Designing a minibinder against a core-binding domain protein

The target was a core-binding (CB) domain-containing protein from Oscillospiraceae.

Target sequence: MEELFKEWLANHTTLSANSVYKYSRAIVSISNDMISEKVLSASLYTITSSGDLTPLIKEIYSNASFMQKDKRGNKMYSNALNHYYDFLKER

Starting binder, 68 residues: DPQDAGLSPAQRRARRRDIQRRENYAGNAFKLFILLEMLGESSSGANRRYLRRKIRETIESMESLAAQ

Computed backbone of the complex, before any changes:
Amino acid sequence: MEELFKEWLANHTTLSANSVYKYSRAIVSISNDMISEKVLSASLYTITSSGDLTPLIKEIYSNASFMQKDKRGNKMYSNALNHYYDFLKER
Amino acid sequence: DPQDAGLSPAQRRARRRDIQRRENYAGNAFKLFILLEMLGESSSGANRRYLRRKIRETIESMESLAAQ
């Protein structure tokens, strides 16, 4: 899913190549952190439906450690989640 | 980046700042939407206080971005 997501970002947004890379890798970072904290059981890249993604985002947003990380990162992680949601919705 | 063609270094910096501001605003708007939905679903007093705090923080961030 990561490569498909990167291709979709490059073709459907005005994001630079660096931003495309950063957002695609941010999904990995979120996944690893949330698996480590037992919020998720697998990478978000295993999710193929926006309807299945939404309840997972709610679990992630219930995690105070994630919310602090997102705040420190100027919402980079929330931007990545928003883009991944749009990707799944539009694919 | 074809959108950078013909831009001065100063113009490129300004364009990148504008794109980043719009991305940050969109990320906050997405977060706000999800948090509001979570608040509407929650019956726990402690969870509602947490969500209200995060909603307030998100709105403050959006107001700061809009003022730039």

All structures and effects on binding described here were computed predictions, not measurements.

The first variant changed E to W at position 57, in the binder's second helix, and was predicted to weaken binding greatly. The glutamate had only grazed target K71, yet with tryptophan the binder could not be placed reliably. The large ring may have been hard to accommodate, or the negative charge may have helped near the lysine. The starting design remained the current lead.

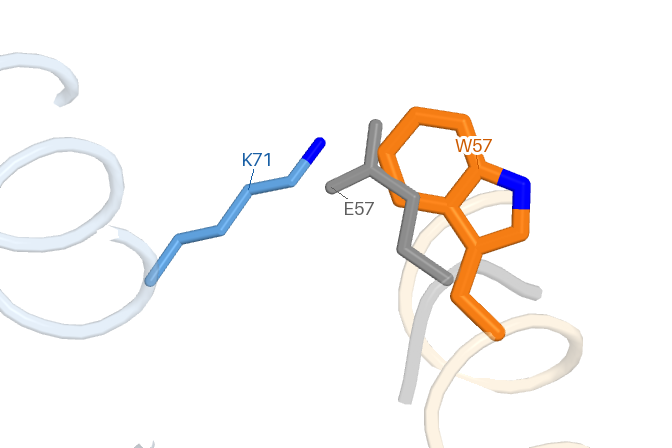
E to W at position 57 beside target K71, with the old side chain in gray, the new one in orange and the target in blue. These views use one predicted model apiece and draw its polar contacts as dashes; the description keeps to bonds found in a majority of the models.

The next variant changed E to D at position 23, A to I at 26, F to Y at 30 and E to R at 37, all in the first helix. Predicted binding fell sharply, and no dependable pose emerged. Binder E23 had hydrogen-bonded to target Y23 and H83, which a shorter aspartate might not reach. Binder E37 had formed a salt bridge with target K58, which arginine would tend to repel. Either was a plausible cause, but neither was isolated.

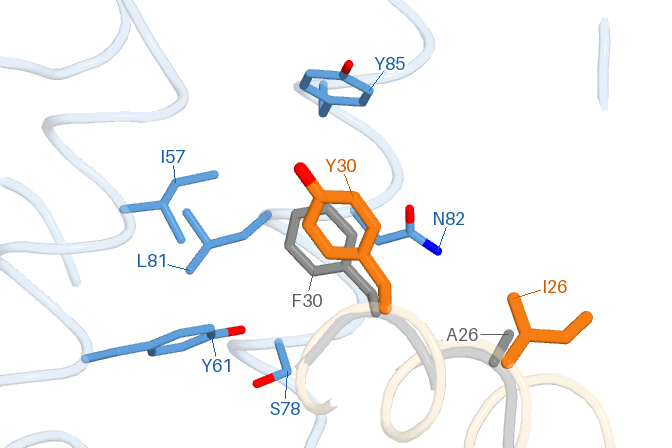
F to Y at position 30 and A to I at 26, overlaid on the earlier pose near target I57, L81, N82 and Y85.

Changing N to F at position 28, E to A at 37, E to K at 41 and Y to E at 50 was also predicted to weaken binding severely, leaving the placement uncertain. The edits removed the glutamates paired with target K58 and put a positive charge there. They also took away the groups through which binder N28 had hydrogen-bonded to target K75, and binder Y50 to the backbone of target Y61. Any of these losses could have contributed.

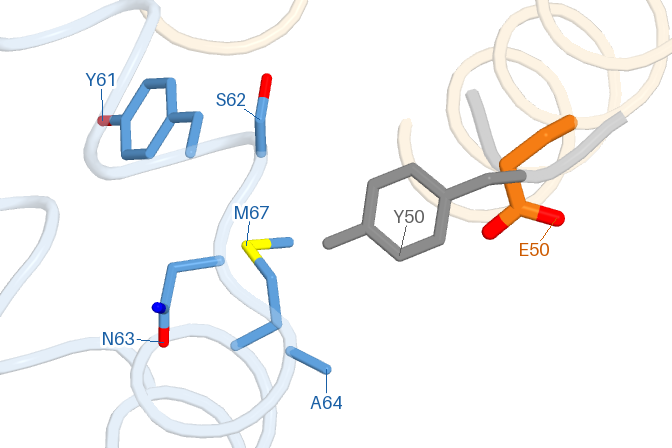
Y to E at position 50, with target Y61, S62 and M67.

Another variant combined F to M at position 30, E to D at 37, M to N at 38 and Y to Q at 50. Modelled binding was far weaker, without a trustworthy pose. Binder F30 had nestled against target I57, L81, N82 and Y85, and binder M38 against target K58, Y61 and S62. Giving up aromatic rings and making position 38 short and polar probably sacrificed buried nonpolar surface.

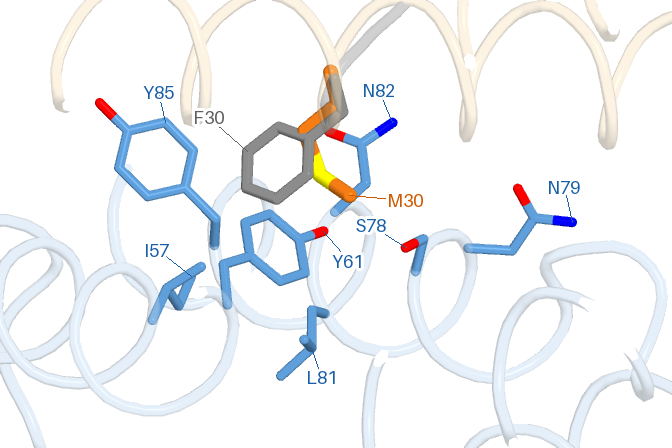
F to M at position 30, overlaid on the earlier pose among target I57, L81, N82 and Y85.

A large loss of binding was likewise predicted for E to W at position 23, N to T at 28, E to Q at 41 and S to R at 61. The new arrangement was unresolved, so only the old contacts offered clues. Tryptophan could not reproduce the glutamate's hydrogen bonding to target Y23 and H83, and glutamine could not keep a salt bridge to target K58. Arginine also brought a like charge to where binder S61 had hydrogen-bonded to target K75.

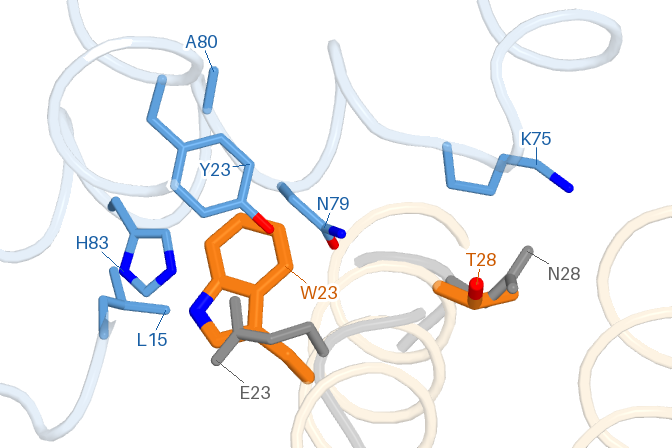
E to W at position 23 and N to T at 28, overlaid on the earlier pose near target Y23, K75 and H83.

The edit Q to N at position 3, in the binder's opening loop, was predicted to strengthen binding. Glutamine had rested against target T14, whereas the shorter asparagine made no lasting contact, so the contacts did not explain the gain. This variant became the current lead, and binder N3 was carried forward.

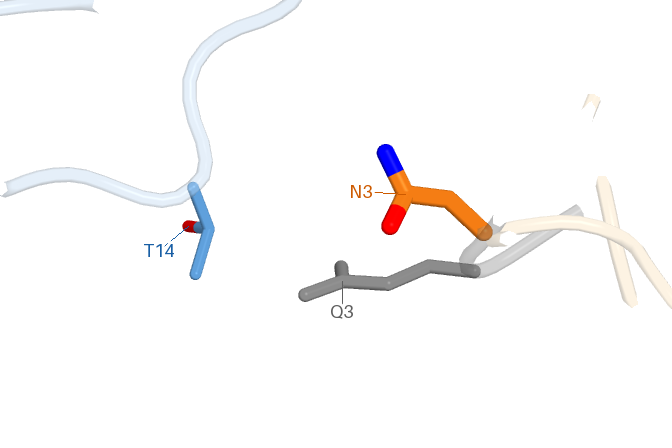
Q to N at position 3, with target T14.

On this background came N to G at position 28, F to A at 30, I to T at 34 and E to K at 41, which together were predicted to weaken binding greatly. No reliable complex was found. Binder F30 and I34 had covered a largely nonpolar patch including target I57, Y61 and Y85, which smaller side chains would probably fill poorly. Glycine may also have loosened the helix, and lysine reversed a charge that had paired with target K58.

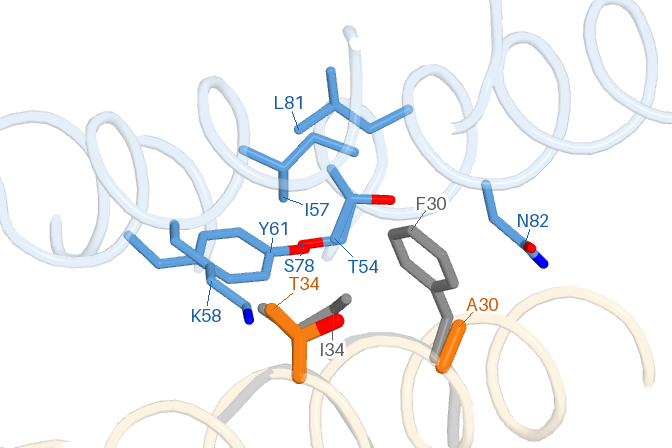
F to A at position 30 and I to T at 34, overlaid on the earlier pose near target I57, Y61 and L81.

Changing G to S at position 27, in the first helix, sharply weakened predicted binding. The glycine backbone had hydrogen-bonded to target N79, and with serine the binder's position became uncertain. A side chain so near the target might have required its neighbours to adjust, but the contacts did not explain so large a loss.

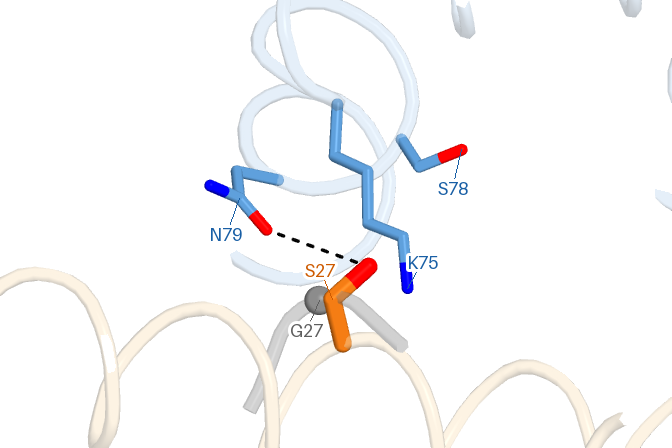
G to S at position 27, with target K75, S78 and N79.

One helical turn along, K to M at position 31 left predicted binding about the same. Methionine kept the lysine's packing against target Y61, M67 and K75. It gave up a salt bridge to target D70 but also removed a positive charge close to target K75, and these effects may have cancelled. The current lead was retained.

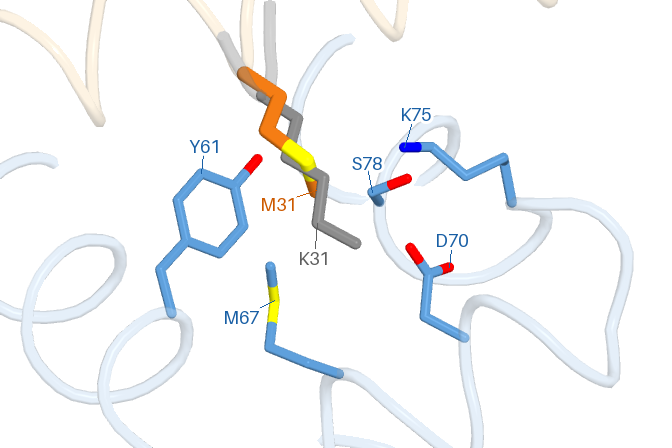
K to M at position 31, with target Y61, M67, D70 and K75.

The single edit F to N at position 30 was predicted to weaken binding. The ring had lain against target I57, L81, N82 and Y85, while asparagine reached only N82, touching it and forming a hydrogen bond. Binder I34 also lost contact with target I57. A new polar bond apparently could not repay the loss of broad hydrophobic packing.

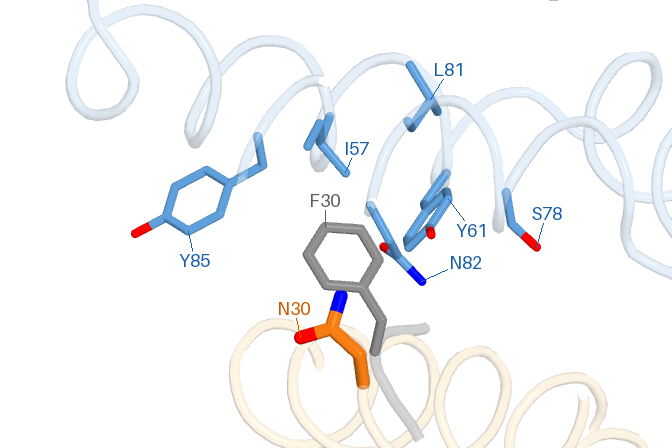
F to N at position 30, with target I57, L81, N82 and Y85.

The next variant combined I to F at position 19, G to S at 27, K to M at 31 and N to K at 47, and was predicted to strengthen binding. Positions 19 and 47 had made no persistent contact before. Now binder F19 laid its ring against target L15, and the long K47 reached from the binder's second helix to hydrogen-bond with target S62. Binder S27 hydrogen-bonded to target S78 and N79, while binder M31 sat against the nonpolar surfaces of target Y61 and M67. The unedited binder N24 also gained hydrogen bonds to target N74 and N79.

Alone, the serine had been strongly unfavorable and the methionine neutral, so the value of an edit evidently depended on its company. No single edit could take the credit. All four were carried forward in the new current lead.

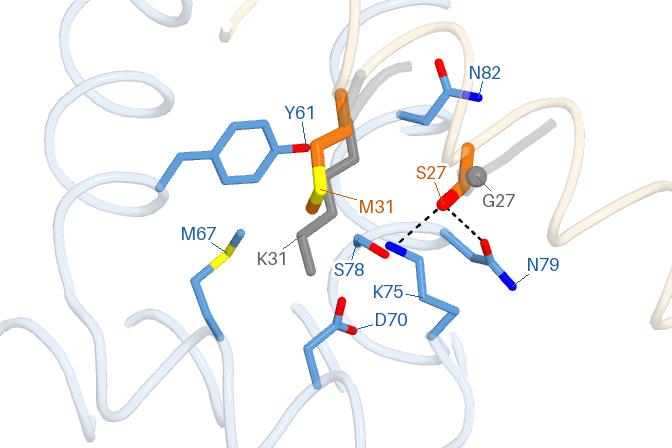
K to M at position 31 and G to S at 27, with target Y61, M67, S78 and N79.

Predicted binding was essentially unchanged by A to S at position 46, in the second helix. Neither side chain engaged the target steadily, so the added hydroxyl presumably had no partner there. The edit was not kept.

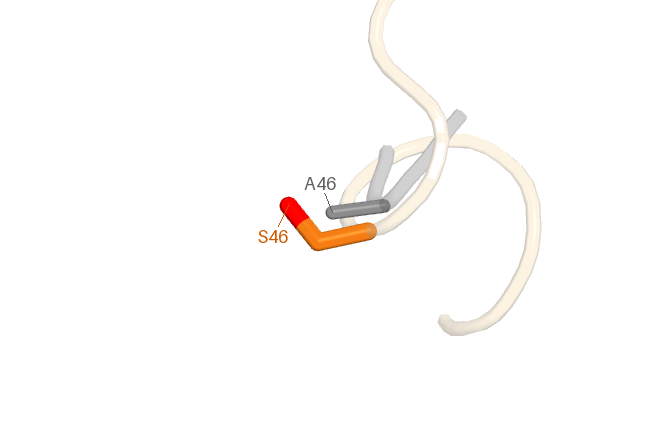
A to S at position 46, with no target residue near enough to draw.

Changing Y to F at position 50, in the same helix, was predicted to weaken binding. The ring still leaned on target S62, but without its hydroxyl it could not hydrogen-bond to the backbone of target Y61. This suggested that the hydroxyl helped anchor the second helix, although binder S27 also lost its bond to target S78.

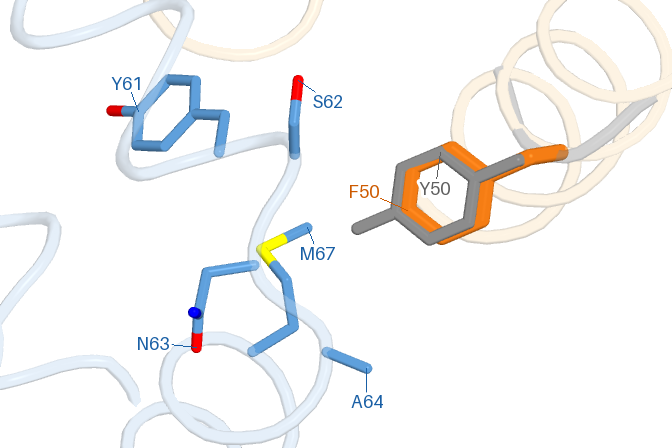
Y to F at position 50, with target Y61, S62 and M67.

The edit R to E at position 22, in the first helix, made no appreciable difference to predicted binding. Neither residue held a contact with the target, which probably explained why even a charge reversal was tolerated. The current lead kept its arginine.

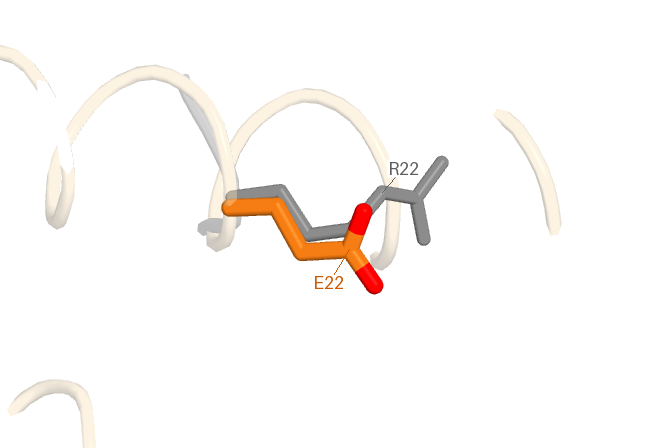
R to E at position 22, with no target residue near enough to draw.

Together, A to Y at position 26, I to M at 34, E to D at 41 and Y to I at 50 were predicted to weaken binding greatly. Binder Y26 merely brushed target N82, as alanine had, and binder D41 preserved the salt bridge to target K58. Binder M34 extended its packing beyond target Y61 to T54 and K58. However, binder I50 lost the tyrosine's hold on target Y61 and S62, and the hydrogen bonds from binder K47 to target S62 and binder S27 to target S78 disappeared. These losses seemed to outweigh the extra packing.

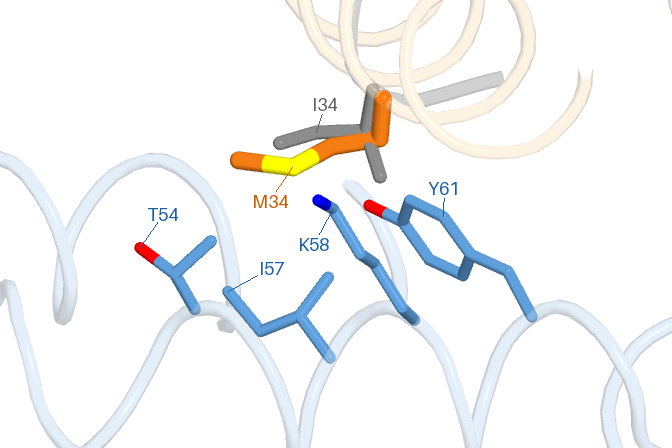
I to M at position 34, with target T54, I57, K58 and Y61.

With F to Y at position 19, E to R at 23, S to L at 27 and L to E at 35, computed binding dropped steeply and no convincing pose remained. Arginine was probably a poor substitute for the carboxylate that had bonded to target Y23 and H83. Leucine lacked the serine's hydroxyl and may have crowded target S78 and N79. The separate effects could not be untangled.

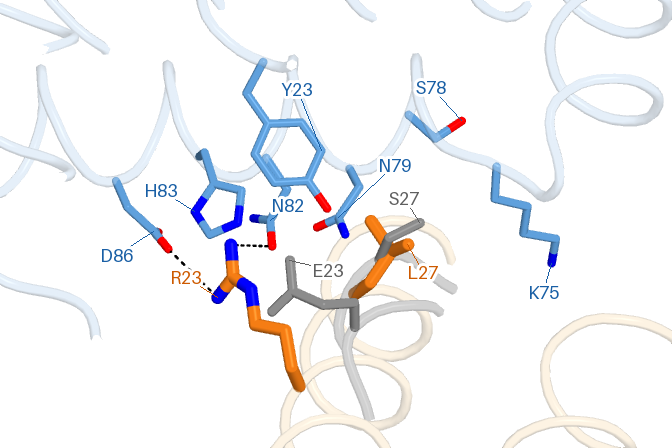
S to L at position 27 and E to R at 23, with target Y23, S78, N79 and H83.

A variant with S to H at position 27, F to Y at 30, M to F at 31 and E to Q at 41 was predicted to bind far more weakly, and could not be positioned with confidence. It enlarged three side chains in the middle of the interface, perhaps holding the helix away from target Y61, S78 and N79. It also neutralized a charge that had paired with target K58.

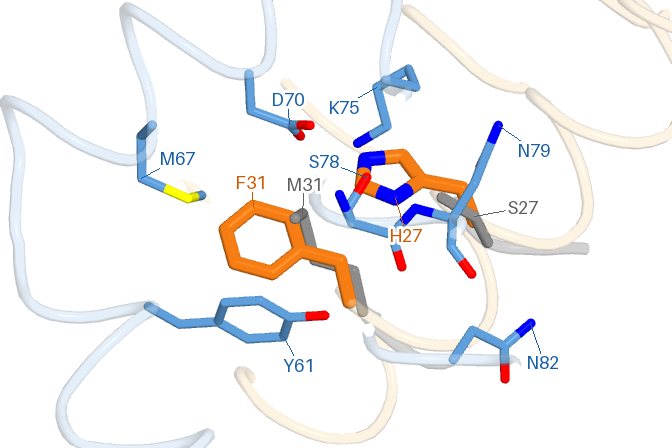
S to H at position 27 and M to F at 31, overlaid on the earlier pose near target Y61, M67, S78 and N79.

Weaker binding was predicted for M to I at position 38, in the first helix. Methionine had spanned target K58 and Y61, whereas the shorter, branched isoleucine touched only K58. Binder K47 and Y50 also lost their hydrogen bonds to target S62 and Y61, respectively. Methionine's reach and flexibility may therefore have helped both helices settle against the target. The edit was dropped.

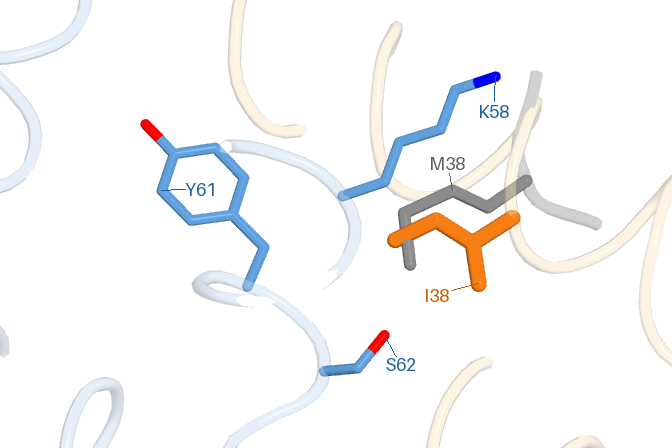
M to I at position 38, with target K58, Y61 and S62.

The best design overall carried Q to N at position 3, I to F at 19, G to S at 27, K to M at 31 and N to K at 47. It was predicted to bind far more strongly than the starting design, with a confidently modelled interface.

Final binder: DPNDAGLSPAQRRARRRDFQRRENYASNAFMLFILLEMLGESSSGAKRRYLRRKIRETIESMESLAAQ

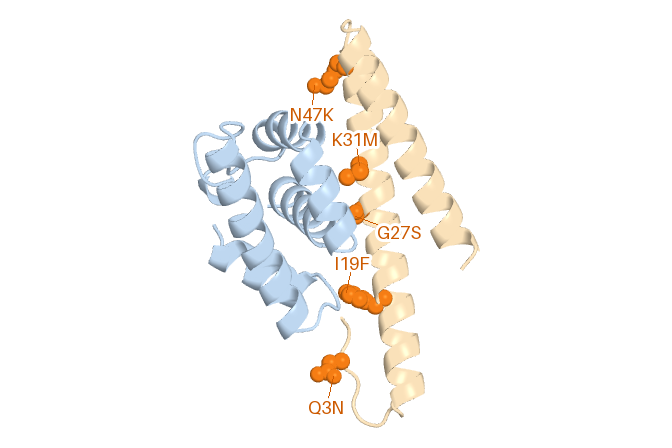
The whole final complex, with the target in pale blue, the binder in pale orange and side chains that differ from the start as orange spheres.

The predictions favored a first helix with a nonpolar centre: binder F30 against target I57, N82 and Y85, and binder M31, I34 and M38 around target Y61. Single edits supported the aromatic ring at position 30 and the flexible methionine at 38, while lysine and methionine performed alike at 31. Around this centre, the favored design paired binder E23 with target Y23 and H83, binder N24 and N28 with the target's loop around K75, and the acidic binder E37 and E41 with target K58, although none of these was tested alone. On the second helix, the predictions preferred tyrosine at 50, with its hydroxyl bonded to the target's backbone. Binder F19, S27, M31 and K47 were favored as a set, and binder N3 for no visible reason.

The predictions disfavored a small polar residue at position 30, isoleucine at 38, loss of the hydroxyl at 50, tryptophan at 57, and serine at 27 without its accompanying edits. They also went against combinations that placed a bulky residue at 27, replaced binder E23 or removed negative charge beside target K58.